Side-chain substitutions in a minibinder against Treponema UPF0102 protein HMPREF1222_00687

Our target is the Treponema UPF0102 protein HMPREF1222_00687: MTEERLGPAGEAFAAKWLERNGYSVIARNWRTRTGEIDIIAEKNETLIFFEVKTLPHTAFTDLDIIVGNRKQERICKTAKYFLLTHRKYNKMHIRFDVLVLPFDPRTTEEAEPVHLENAFEDYI

Our starting binder has 68 residues and three helices: MSEEEERELARELLRELVEYLRRNPGGKRQIAMLLAGLIEWYKKNGSERAKRIYIRLLQEALEEVRRQ

The two are predicted to dock like this:
């Protein structure tokens, strides 16, 4: 129950923060059979696929904050499906980022996330 | 929770993170980016208590990660 509420709240916070910081949010919670991408956004001719992680207390919970190899592969496959079905982005630079919220997005109105730009790379 | 108790918990959790990396070396770059980002986040946004507890511990963990 608490985890589901935190997840959607973190995604919503992240989307608003991205819009305020010059990103055009294209999709949220974009799902296929291979996986899901929390946020897809565009800035400066770059298409970015975001994973959002919320860490509302000062403690790590069990390394969920790390996007492991299996999760990276799923995100990359899902991003490929997005590109196949949205051909206008085919020539854009592609990037995979992680946004970390080391605060509770439900009770914090203004805070900067930790932005890990190009956190992992797409392998063919 | 007292400041000292919170510091001990944080130290233990960061030790676990570094130990995780020893078993999963492919995550080094992402972990280093995370630790560096959290250090900067606490410097900019942290309470005085949080800064006292976390910045030094995160710096020590980052140094350990970079030595691997």
């Amino acid at each position: 129950m608490t985890e589901e509420r935190l997840g959607p709240a973190g995604e919503a916070f992240a989307a608003k923060w991205l819009e305020r910081n010059g990103y055009s949010v294209i999709a949220r919670n974009w799902r296929t059979r291979t996986g899901e991408i929390d946020i897809i956004a565009e800035k400066n001719e770059t298409l970015i696929f975001f994973e959002v992680k919320t860490l509302p207390h000062t403690a790590f919970t069990d390394l969920d904050i790390i996007v492991g190899n299996r999760k990276q592969e799923r995100i990359c496959k899902t991003a490929k499906y997005f590109l196949l079905t949205h051909r206008k982005y085919n020539k854009m630079h592609i990037r995979f980022d992680v946004l970390v919220l080391p605060f509770d997005p439900r009770t914090t109105e203004e805070a900067e996330p930790v932005h890990l730009e190009n956190a992992f790379e797409d392998y063919i | 929770m007292s400041e000292e108790e919170e510091r001990e918990l944080a130290r233990e959790l960061l030790r676990e993170l570094v130990e995780y990396l020893r078993r999963n070396p492919g995550g080094k770059r992402q972990i280093a980016m995370l630790l560096a980002g959290l250090i900067e986040w606490y410097k900019k946004n942290g309470s005085e208590r949080a800064k006292r507890i976390y910045i030094r511990l995160l710096q020590e963990a980052l140094e350990e990660v970079r030595r691997q």

Let's begin with the site, which is largely hydrophobic. The binder's first helix lies against target F60, L63 and I66. Its second runs across target I65, V100, P102, F103, V114 and L116, and forms hydrogen bonds with the backbone of nearby target loops. All the structures and binding effects here are computed predictions, and none is measured. Each round makes a substitution in the parent, meaning the best design so far.

Round 1. The binder with L13A is a stronger predicted hit than the parent. In helix 1, the leucine only grazes target A59 and F60. Alanine settles against F60, and binder Y54 and L58 in helix 3 now reach that ring too. The smaller side chain probably lets the helices close around it. We keep L13A.

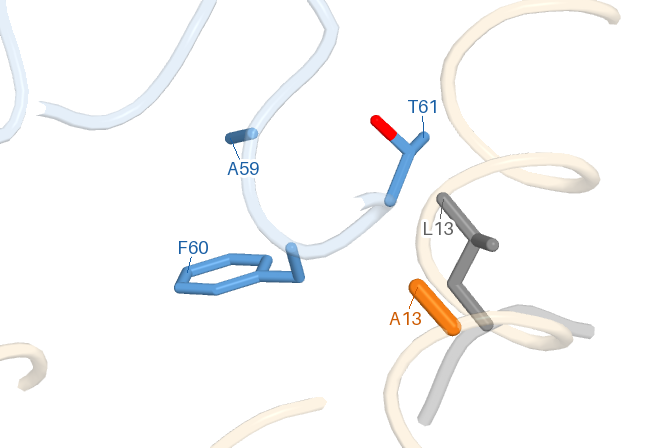
L13A is shown with target A59, F60 and T61, with the old side chain gray, the new one orange and the target residues blue. Throughout, dashed lines are the polar contacts of just the one model drawn; only those that persist from model to model count as bonds in the text.

Round 2. We make the substitution N45Y, and the predicted outcome for binding is an improvement. This helix 2 asparagine has no lasting contact with the target, whereas tyrosine lies against target A111 and E112. Binder W41 also gains target A111, and binder A13 gains target T61. The broad ring seems to extend the interface, and N45Y carries forward.

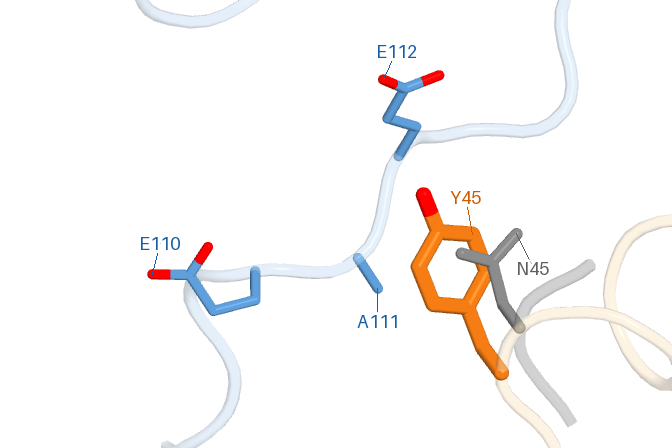
N45Y is shown with target E110, A111 and E112.

Round 3. In the L38W variant, the binder's modelled hold on the target is far weaker. Either side chain at this helix 2 position meets target F60 and P102, and binder Y45 even gains a hydrogen bond to the backbone of target E112. The contacts don't explain the drop, though tryptophan may be too bulky here. Leucine stays.

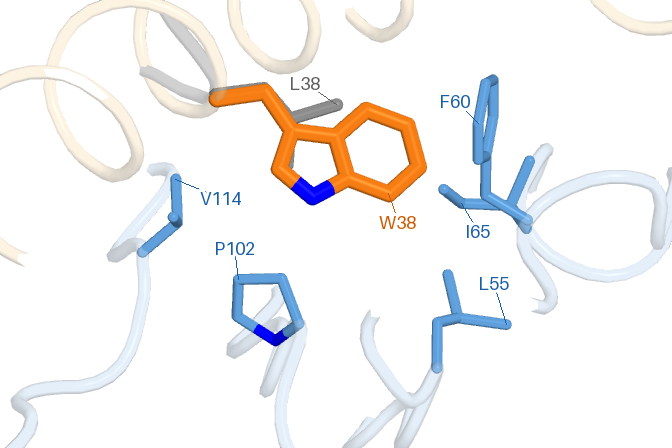
L38W is shown among target F60, I65, P102 and V114.

Round 4. The binder with Y45L is a weaker predicted hit than the parent. Leucine gives up the tyrosine's contacts with target A111 and E112, and binder W41 loses A111 as well. Hydrophobicity alone apparently cannot replace the ring's reach and flat face, so we keep tyrosine.

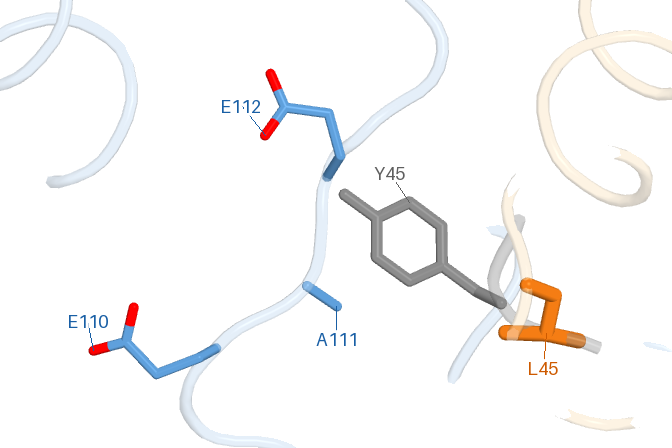
Y45L is shown beside target E110, A111 and E112.

Round 5. We substitute Y45K, and the computed outcome for binding is a decline. Lysine might look suited to target E110 and E112, but it finds no stable partner, and binder W41 again loses target A111. Asparagine, leucine and lysine all fall short of tyrosine, which suggests that this loop favors ring packing. The parent stands.

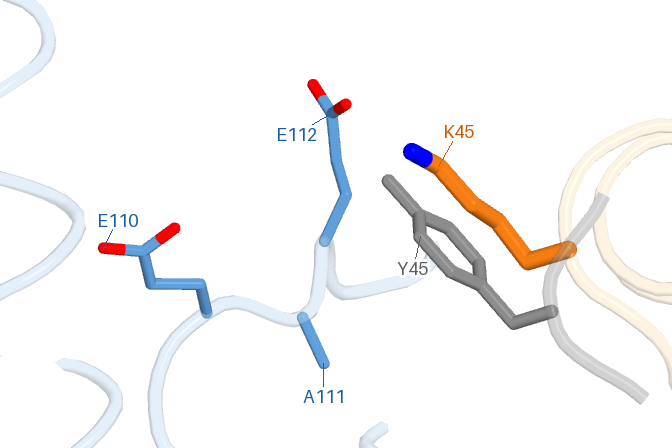
Y45K is shown beside target E110, A111 and E112.

Round 6. In the Q30L variant, the predicted hold on the target is far weaker. Glutamine, in helix 2, hydrogen bonds to the backbone of target V67. Leucine trades that bond for nonpolar contact with target I66 and A119, while binder L17 loses I66. In this parent, the new packing seems not to repay those losses. We keep glutamine.

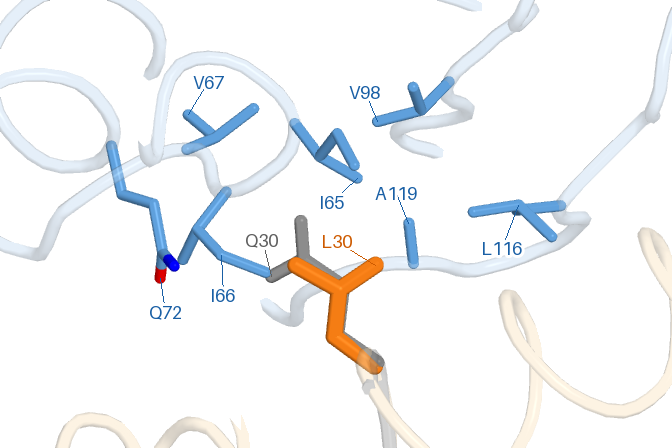
Q30L is shown with target I66, V67, Q72 and A119.

Round 7. The binder with Y54L is a far weaker predicted hit than the parent. From helix 3, tyrosine rests on target F60 and hydrogen bonds to the backbone of target H57. Leucine keeps only the F60 contact, and binder A13 loses target T61. Binder Y45 gains a bond to the target E112 backbone, but losing the ring and hydroxyl at 54 plausibly matters more. Y54 stays.

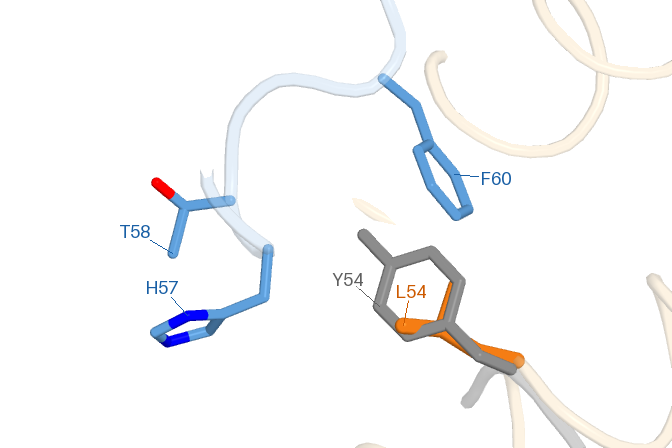
Y54L is shown with target H57, T58 and F60.

Round 8. We make the substitution Y42Q, and the predicted outcome for binding is a large decline. This helix 2 tyrosine only brushes target H57, and glutamine makes no consistent contact. Elsewhere, binder L17 loses target I66, and binder Y45 bonds to the target E112 backbone. That hardly explains so large an effect; perhaps the ring supports the binder's own fold. We retain it.

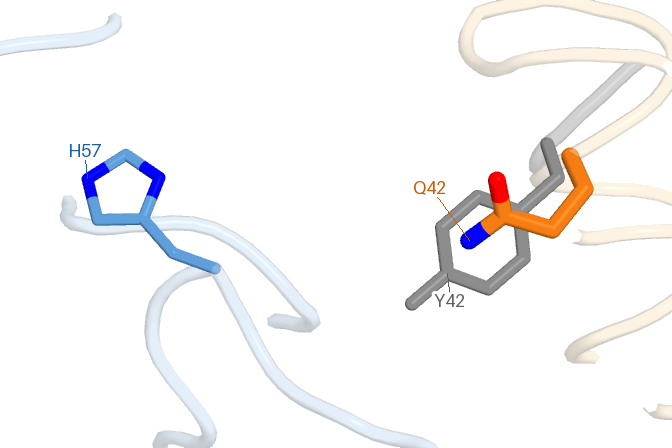
Y42Q is shown next to target H57.

Round 9. In the G27L variant, the modelled hold on the target is stronger. The glycine sits in the loop before helix 2 and has no regular target partner, while leucine reaches target G68. The gain may come from having a side chain that meets this edge of the site, or from a less flexible loop. G27L joins the parent.

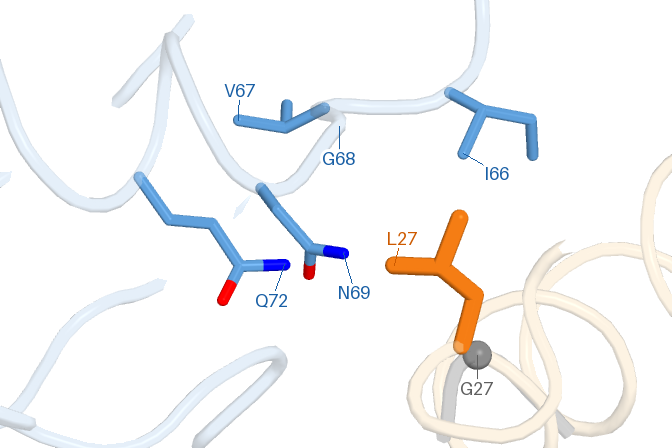
G27L is shown with target V67, G68, N69 and Q72.

Round 10. The binder with Q30L, now alongside L27, is a comparable predicted hit to the parent. The bond to the target V67 backbone goes again, and leucine touches target V67 and A119. Binder L34 gains target L116, while binder I31 loses target I66. Only position 27 differs from round 6, so the cost of this substitution appears to depend on that neighbor. With no gain, Q30 stays.

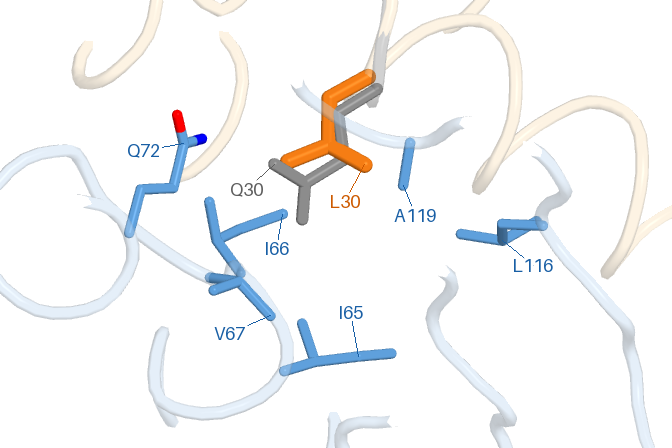
Q30L is shown with target I66, V67, L116 and A119.

Round 11. We substitute L14V, and the computed outcome for binding is essentially no change. The shorter valine in helix 1 no longer reaches target F60. Binder A13, L38, Y54 and L58 still surround that ring, which may be why the loss is tolerated. We keep the parent.

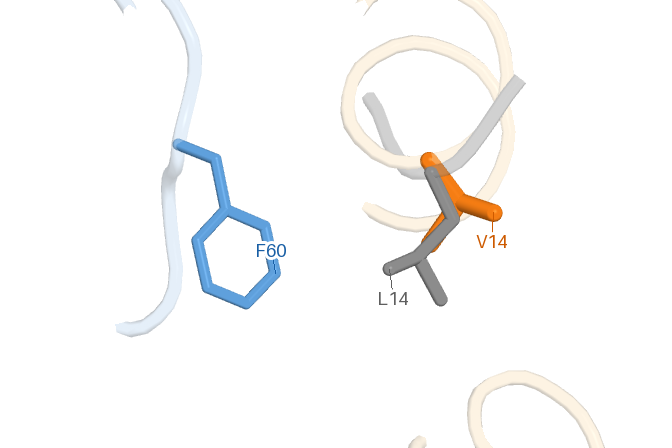
L14V is shown next to target F60.

Round 12. In the L34R variant, the predicted hold on the target is far weaker. Leucine, in helix 2, nestles against target I65 and V100. Arginine keeps both, adds target L116 and hydrogen bonds to the I65 backbone. But it brings a charge into a hydrophobic patch, and burying that charge probably costs more than the added contacts return. L34 stays.

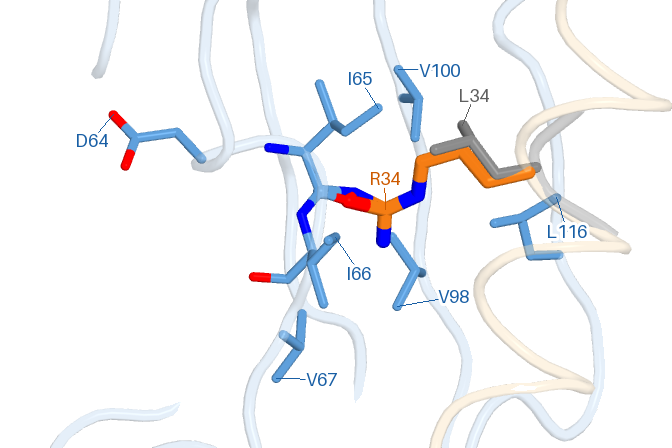
L34R is shown among target I65, V98, V100 and L116.

Round 13. The binder with W41V is a far weaker predicted hit than the parent. From helix 2, tryptophan spans target P102, F103, A111 and V114 and hydrogen bonds to the target E112 backbone. Valine retains only V114. A new bond from binder R29 to the target E117 backbone apparently cannot make up for so much lost surface. We keep W41.

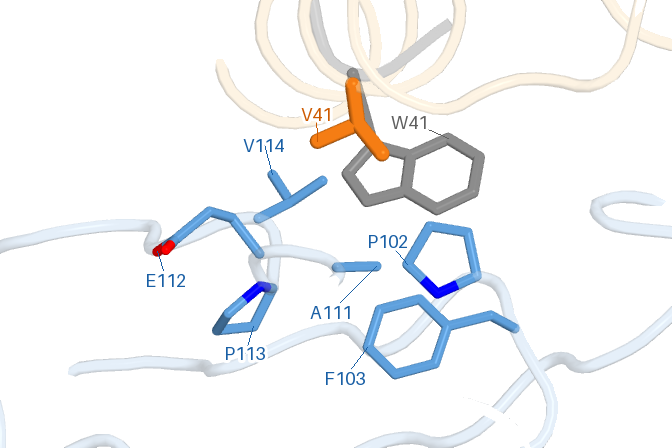
W41V is shown with target P102, F103, A111, E112 and V114.

Round 14. We make the substitution G37A, and the predicted outcome for binding is a decline. This helix 2 glycine skims target V114, and alanine only skims that residue and target L116. Yet binder L34, a turn away, shifts from target V100 to L116. Even a methyl group may disturb how the helix sits. Glycine stays.

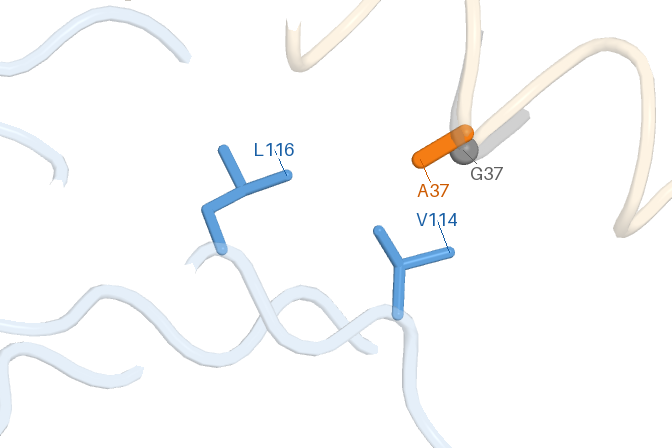
G37A is shown with target V114 and L116.

Round 15. In the L27N variant, the modelled hold on the target is about unchanged. Asparagine exchanges the contact with target G68 for hydrogen bonds to target N69 and Q72. Binder N24 also bonds to N69, binder R29 bonds to the target E117 backbone, and binder Q30 replaces binder I31 against target I66. This edge seems to accept either polar or nonpolar contact. We keep L27.

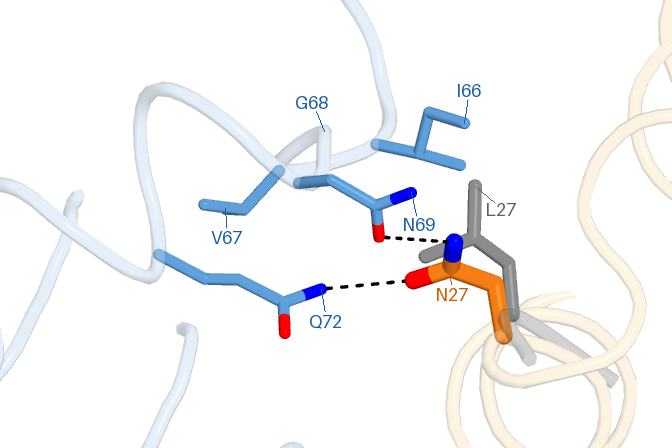
L27N is shown with target G68, N69 and Q72.

Round 16. The binder with Y20F is a comparable predicted hit to the parent. In helix 1, either ring leans on target L63 and I66, so the hydroxyl appears to add little. The parent keeps Y20.

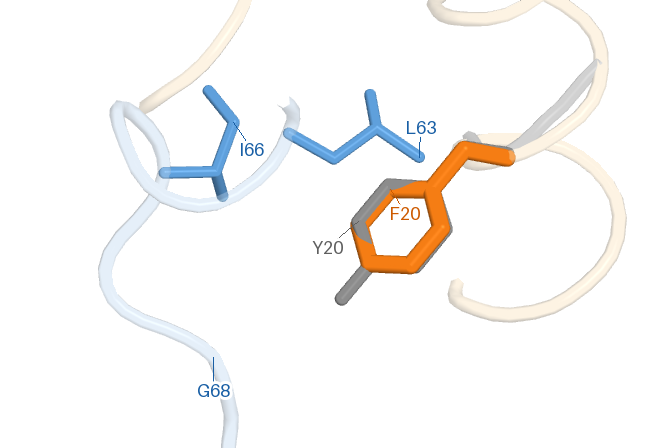
Y20F is shown with target L63, I66 and G68.

Round 17. We substitute L9Q, and the computed outcome for binding is no real change. Neither side chain at this helix 1 position stays in touch with the target, which probably explains why a polar residue is tolerated. We keep L9.

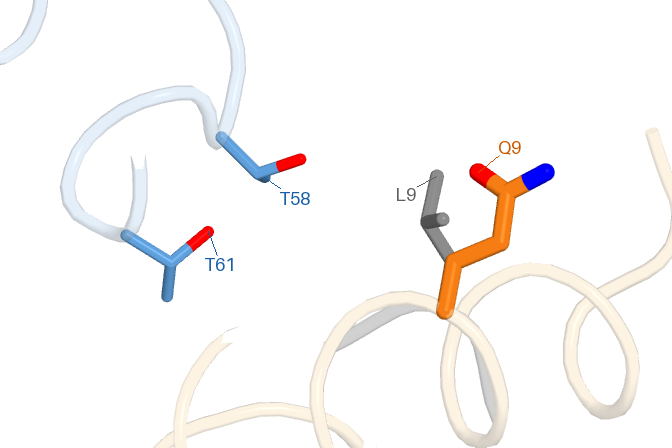
L9Q is shown with target T58 and T61.

Round 18. In the G37E variant, the predicted hold on the target is weaker. Glutamate presses on target V114 and L116, where glycine only skims V114. Binder L34 again moves from target V100 to L116, and binder W41 and Y45 both lose target A111. Since neutral alanine also fares worse, crowding is a likelier shared cause than charge. Glycine stays.

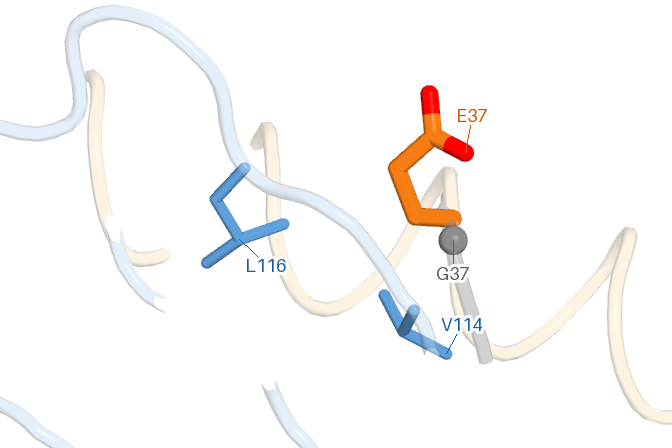
G37E is shown with target V114 and L116.

The best design overall carries L13A, N45Y and G27L. Its interface is confidently modelled, and it is predicted to bind far better than the start: MSEEEERELAREALRELVEYLRRNPGLKRQIAMLLAGLIEWYKKYGSERAKRIYIRLLQEALEEVRRQ

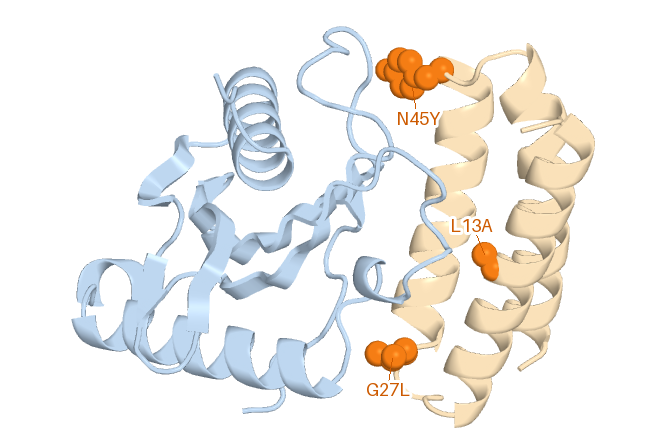
The final complex is shown with the target pale blue, the binder pale orange and the side chains from L13A, G27L and N45Y as orange spheres.

So what does this target want from a binder? The predictions favor a hydrophobic face on helix 2: leucine at 34 against target I65 and V100, leucine at 38 against target F60 and P102, tryptophan at 41 across target P102, F103 and V114, and tyrosine at 45 on target A111 and E112. They favor glycine at 37 and tyrosine at 42, although both hardly meet the target. Around target F60, they prefer a small alanine at binder position 13 and a tyrosine at 54.

At binder position 27, leucine is favored over glycine, and asparagine does about as well as leucine. Glutamine is the safer choice at 30, since leucine matches it only in the parent carrying L27. Binder positions 9, 14 and 20 tolerate the substitutions tried. What the predictions tell us to avoid in the binder is a buried charge at 34, any added side chain at 37, extra bulk at 38, and giving up the aromatic rings at 41, 42, 45 and 54.